User: The target is prolactin from Clupeocephala.

Target sequence: MPAFTTTVKTVWILLCSLAPPVVPSPLCAGAPGCPVMSLANLFDRVIQHSARMHGISSDLHQEFEQQLVPSRNHIGRVSRTCHTSSILTPTDKENAQRMTREELTEVILKLLVAWTDPLWHFQQRLKHQNDLNLSEDKAEQVGRMVHELHSGVQKMAQKMQMLGMIGNFVSGLSSPDPQTPPDSSEWHQLQSSDLLHCLRRDSNKVLNYLKILKCRIVPQHGC

Starting minibinder: MREFTDEEKERALFFNDDDLPGSPEERERLQNLALNRRDEEARRIAAAPPPDGGLSFAEFLRLA

The two are predicted to dock like this:
């Protein structure tokens, strides 16, 4: 009787102290070419590219603000309206984390698509008339990077769908409903100020949503 | 001018301008302060070496 009783107690003590009860196995355990590792790497590259675009957007915003500070600081502000305000975005981090994977992906794509045409027009305006001496190279870079990000996020969505991590992806060629800023000559500088402010804000939102989405899809990879 | 808490700055990063409380001037000041804090993190992410040995983003997407 004592050997049996000792063995049972030892087994219970060993089971409680030696191993966690369940350890989920990663699908690929980090193997090269694993589809989950490929998706995690794509997320990391897309996030890095988004951070670079946001940095250029912030630099352009700062260049503009340095040239208009006296005029802007002394006038009561007109309520700022971004053409992307019609895109429903989560109102805090917790709401972003509660969005479905599909909804969050769609918001990211809508924001990127909404910036393609305005940035192309902004680049053309600087080529024709650059009264504020803003960097034309930065404007061209951010315009190209929005297209590249859009392509990268589309590839992310395709990979997530192929892996069964999202359902049918429905955000297609439907254009978002961007609001065009007021179009008049006395609004020309304010239109540029609003554009660059909105770009800085929205590029930060894209970066935030990409980080949240990555941690929902590949939580074991840098989260 | 009142001071904003860290929680207010973090929430401001997710709002549209019209969703924030206060005057338009207070809203923009809050958003600028919040974005200034986040610019440093974004620059750190942007400056890191690419994980794939230096492929351009377009080249990476073609191979991905």
């Amino acid at each position: 009787m004592p050997a049996f009783t000792t063995t049972v107690k030892t087994v219970w003590i060993l089971l409680c102290s030696l191993a966690p009860p369940v350890v989920p196995s990663p699908l690929c355990a980090g193997a090269p070419g694993c589809p989950v590792m490929s998706l995690a790497n794509l997320f990391d590259r897309v996030i890095q590219h988004s951070a670079r675009m946001h940095g250029i957007s912030s630099d352009l915003h700062q260049e503009f603000e340095q040239q208009l500070v006296p005029s802007r600081n002394h006038i009561g502000r007109v309520s700022r309206t971004c053409h992307t305000s019609s895109i429903l975005t989560p109102t805090d981090k917790e709401n972003a984390q509660r969005m479905t994977r599909e909804e969050l992906t769609e918001v990211i794509l809508k924001l990127l698509v909404a910036w393609t045409d305005p940035l192309w027009h902004f680049q053309q305006r600087l080529k024709h008339q650059n009264d504020l001496n803003l960097s034309e190279d930065k404007a061209e870079q951010v315009g190209r990077m929005v297209h590249e990000l859009h392509s990268g996020v589309q590839k992310m969505a395709q990979k997530m769908q192929m892996l069964g991590m999202i359902g049918n992806f429905v955000s297609g060629l439907s254009s978002p409903d961007p609001q065009t800023p007021p179009d008049s000559s006395e609004w020309h500088q304010l239109q540029s100020s609003d554009l660059l402010h909105c770009l800085r804000r929205d590029s930060n939102k894209v970066l935030n949503y990409l980080k949240i989405l990555k941690c929902r899809i590949v939580p074991q990879h840098g989260c | 001018m009142r001071e904003f808490t860290d929680e207010e700055k973090e929430r401001a990063l997710f709002f549209n301008d019209d969703d924030l409380p206060g005057s338009p001037e207070e809203r923009e000041r809050l958003q600028n302060l919040a974005l200034n804090r986040r610019d440093e993190e974004a620059r750190r992410i942007a400056a890191a070496p690419p994980p794939d040995g230096g492929l351009s983003f377009a080249e990476f997407l073609r191979l991905a």

Advisor: Every structure here, and every verdict on whether binding rises, falls or holds, is computed rather than measured.

User: What happens with the binder replacements E28->D/L33->A?

Advisor: E28 forms salt bridges with target R72 and R80 but sits near the like-charged E65, while L33, also in helix 2, has no stable target contact. Predicted binding is about unchanged, so the starting design remains the current lead. D28 rests against target H74 instead, suggesting that those bridges are dispensable.

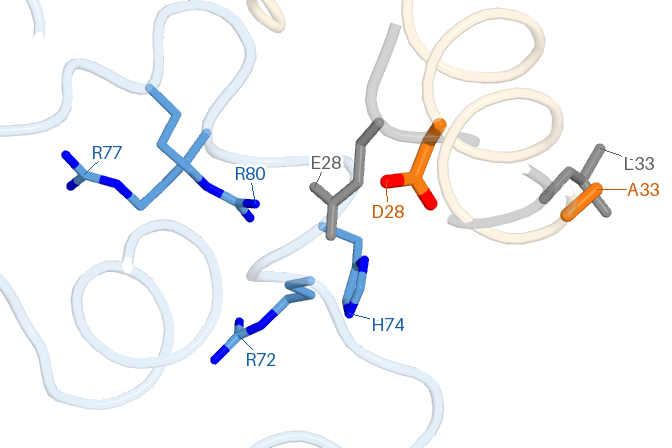
E28->D/L33->A with target R72, H74 and R80, showing old side chains in gray, new ones in orange and target residues in blue. In every panel, a dashed line is a polar contact in that particular model; the text counts only contacts that most of the models share.

User: How about N32->Y/I45->E?

Advisor: In helix 2, N32 hydrogen-bonds to target R200, and I45 lies against target A51 with a backbone hydrogen bond to Q48. The pair is expected to reduce affinity and is dropped. Y32 only grazes target N73 and R200, while E45 trades its position's contacts for a salt bridge to target K211. That bridge may not repay the lost packing and hydrogen bonds, though neither replacement is isolated.

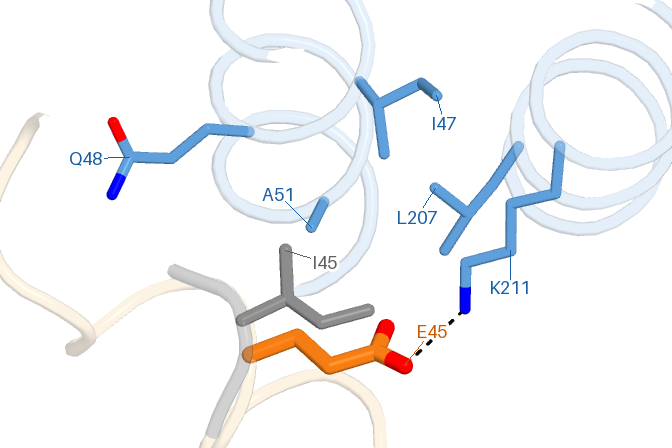
I45->E beside target Q48, A51 and K211.

User: What does R38->S/A58->M do?

Advisor: R38 in helix 2 brushes target N204 and N208, and A58 in helix 3 makes no lasting contact. This design comes out ahead in the prediction and becomes the current lead. S38 hydrogen-bonds to target N204, M58 reaches target E148, and binder F57 adds contact with target G152. A small polar group may fit better at 38, or a longer side chain may extend the packing at 58, or both.

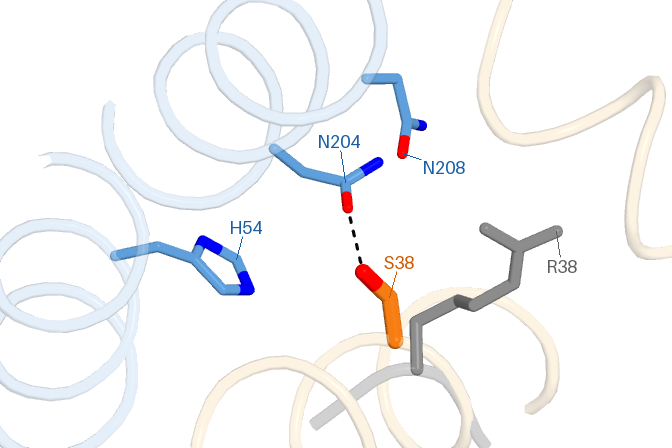
R38->S with target H54, N204 and N208.

User: And Q31->W?

Advisor: In the current lead, Q31 of helix 2 only skims target H197 and R201. The predicted effect is neutral, and glutamine stays. Tryptophan settles against both residues, but binder E28 loses its bridge to target R80, so gains and losses may cancel.

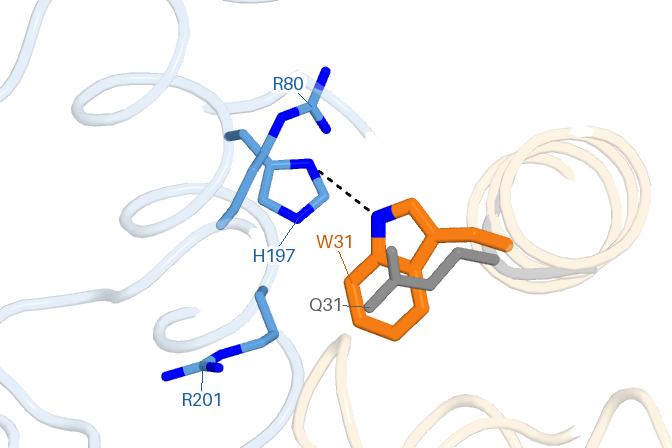
Q31->W near target R80, H197 and R201.

User: What comes of E28->T?

Advisor: E28 pairs with target R80 in the current lead. The variant comes out about level in the prediction and is not adopted. T28 has no steady partner, while binder D18 gains a hydrogen bond to target S79. Again, the salt bridge appears to matter little.

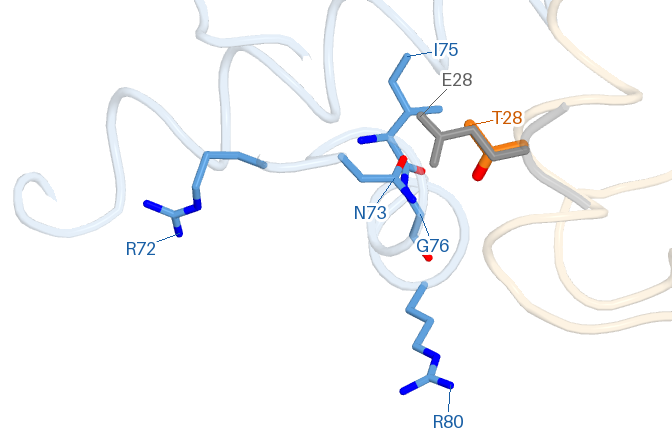
E28->T with target R72, N73 and R80.

User: How does L13->H fare?

Advisor: L13, in helix 1, lightly touches target N204, K205 and N208. The predicted effect is negative, so the current lead stands. Histidine still grazes N204 and N208, and binder A46 loses its packing against target A51. These small shifts do not clearly explain the result.

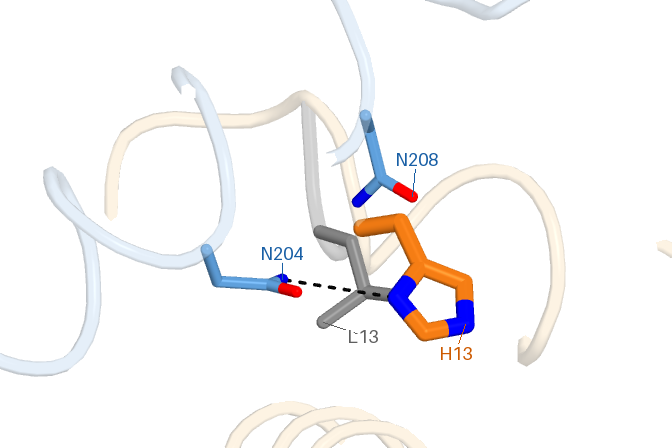
L13->H beside target N204 and N208.

User: And L13->I at the same position?

Advisor: Leucine starts with those same three light contacts. This time affinity is expected to hold roughly steady, and the current lead is retained. Isoleucine keeps all three, plausibly because it resembles leucine in size and hydrophobicity.

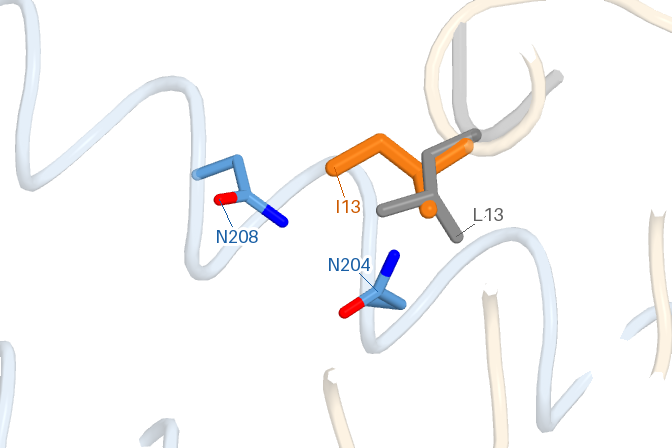
L13->I beside target N204 and N208.

User: What about F14->D?

Advisor: F14, in helix 1, nestles against target D92, K93, Y209 and I212. The replacement comes out behind in the prediction and is discarded. Aspartate still meets D92 and hydrogen-bonds to the K93 backbone, but loses Y209 and I212. Removing a broad nonpolar surface and placing a negative charge beside D92 probably both cost something.

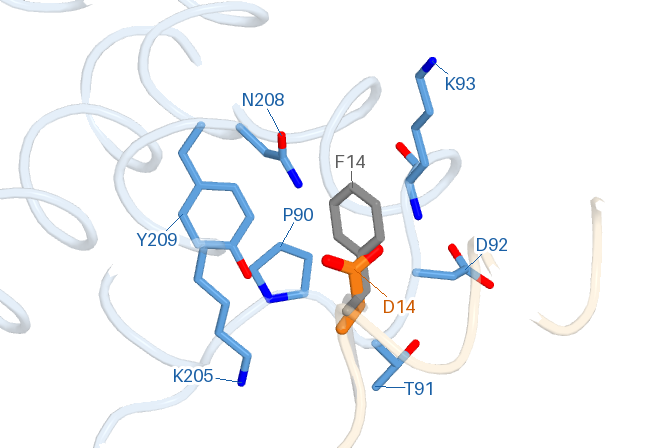
F14->D among target D92, K93 and Y209.

User: How does the round with E28->H/F60->Y go?

Advisor: E28 bridges to target R80, while F60 in helix 3 covers target N41, L42 and R45. Little change in affinity is predicted, and neither replacement is kept. H28 finds no regular partner. Y60 stays against L42 and R45 and adds a hydrogen bond to the L42 backbone, so the retained aromatic ring may be what counts.

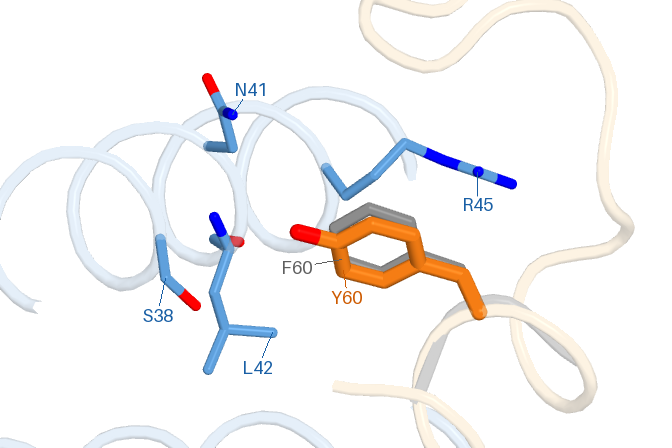
F60->Y with target N41, L42 and R45.

User: What follows from D18->I/F57->Q?

Advisor: Loop residue D18 has no stable contact in the current lead, whereas F57 in helix 3 sits among target R45, V46, H49, E148 and G152. The pair is expected to reduce affinity sharply and is rejected. I18 also lacks a partner, and Q57 manages only contact with H49 and a hydrogen bond to R45. Lost aromatic packing is the likeliest cause, although the replacement at 18 could contribute.

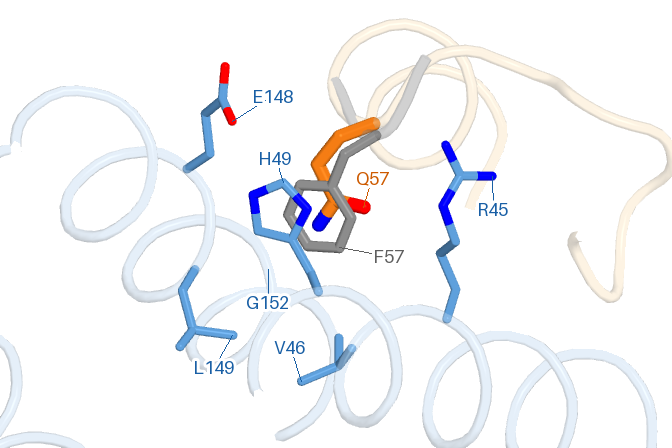
F57->Q among target R45, V46, H49 and E148.

User: What about L13->Y/D52->F?

Advisor: L13 brushes target N204, K205 and N208, and loop residue D52 forms a salt bridge with target R45. The predicted effect is positive, making this the current lead. Y13 lies against N208 and makes a backbone hydrogen bond with N204. F52 gives up the bridge but meets target M37 and N41, with a backbone hydrogen bond to R45. The rings probably bury more surface, even though binder F14 loses touch with target Y209 and I212. Their separate contributions are unknown.

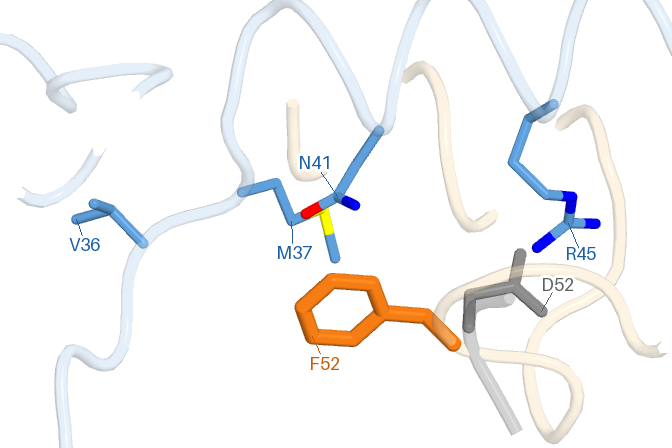
D52->F with target M37, N41 and R45.

User: How does F15->M turn out?

Advisor: F15, in the loop after helix 1, makes only glancing contact with target T91, R201 and K205. The replacement is expected to enhance affinity and joins the current lead. Binder M15 and A12 both gain backbone hydrogen bonds with target R201, binder L35 rests against it, and binder D17 bridges to target R80, while a few contacts elsewhere lapse. Flexible methionine may let the loop settle around R201.

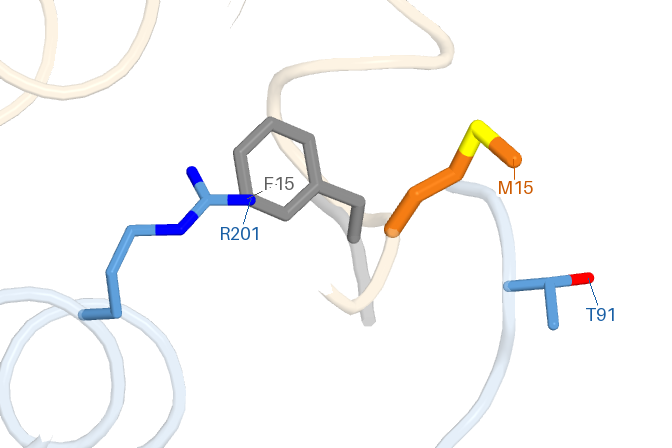
F15->M near target T91 and R201.

User: And F57->P?

Advisor: F57 now presses against target R45, V46, H49 and E148. The variant comes out far behind in the prediction, so phenylalanine stays. Proline retains only the H49 contact. As with glutamine, the missing ring probably leaves this patch poorly filled, and proline may also disturb helix 3.

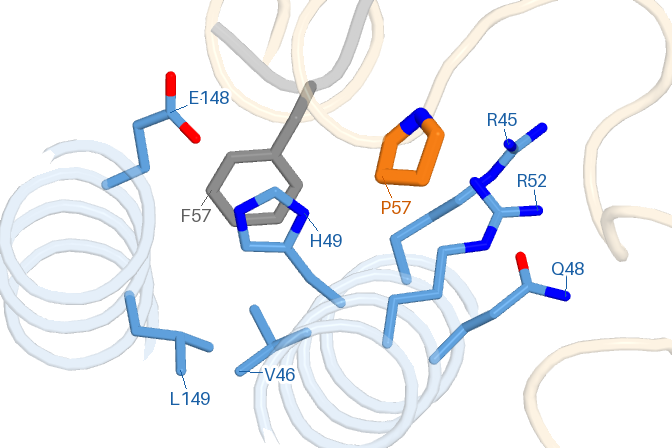
F57->P among target R45, V46, H49 and E148.

User: What does L35->N/L61->E bring?

Advisor: L35 in helix 2 leans on target R200 and R201. L61 in helix 3 lies over target S151 and G152, with a backbone hydrogen bond to K155. The predicted effect is negative, and both leucines remain. N35 loses R201, while E61 keeps the old contacts and adds hydrogen bonds to S151 and the G152 backbone. Those bonds may not repay the cost of taking polar groups out of water, but either replacement could be responsible.

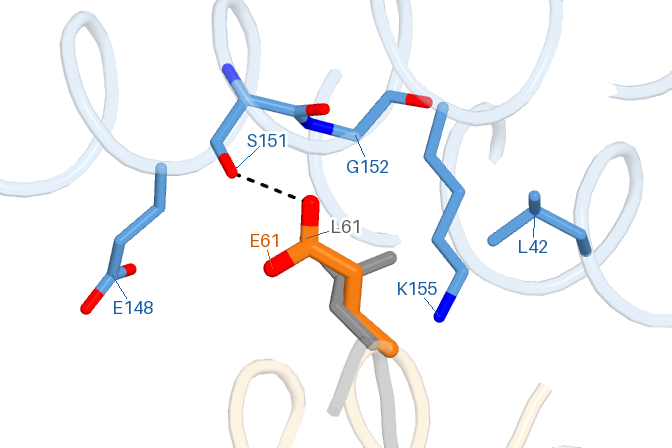
L61->E with target S151, G152 and K155.

User: How about D18->L/L55->V?

Advisor: Both sit in loops: D18 now hydrogen-bonds to target T81, and L55 has a backbone hydrogen bond with target R45. Together the replacements are expected to reduce affinity, and they are not carried forward. V55 preserves its bond, but L18 loses T81, and binder A12 and M15 lose their bonds to target R201. A disturbed loop around 18 is a plausible cause, though valine's share cannot be separated.

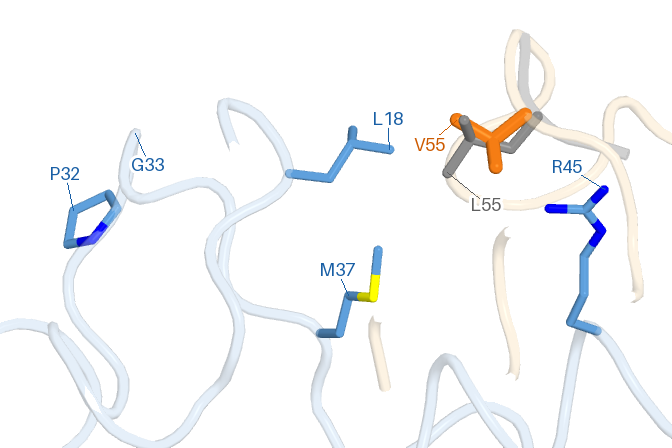
L55->V near target M37 and R45.

User: Which design is best overall?

Advisor: The one carrying L13->Y/F15->M/R38->S/D52->F/A58->M comes out far ahead of the start in the prediction, with a confidently modelled interface.

Its sequence: MREFTDEEKERAYFMNDDDLPGSPEERERLQNLALNRSDEEARRIAAAPPPFGGLSFMEFLRLA

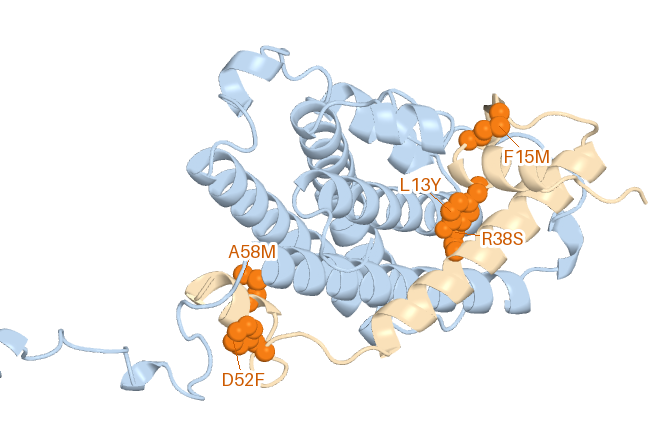
The whole final complex, with the target pale blue, the binder pale orange and side chains that differ from the start as orange spheres.

User: What does this target want from a binder?

Advisor: The predictions most clearly favor phenylalanine at binder position 57, against target R45, V46, H49 and E148. They also favor phenylalanine over aspartate at 14, beside target D92 and K93, and methionine at 15, near target R201. Tyrosine at 13 with phenylalanine at 52, and serine at 38 with methionine at 58, are supported only as pairs.

Other paired rounds suggest keeping nonpolar side chains at 35, 45 and 61, asparagine at 32 and aspartate at 18. Binder D17, D39 and E41 meet positive target residues in the model, but their importance is untested. Positions 28 and 31 look tolerant, and 60 accepts phenylalanine or tyrosine.

The predictions disfavor proline at 57, histidine at 13 and, more broadly, exchanging well-packed nonpolar side chains for polar ones, even when a new hydrogen bond or salt bridge appears.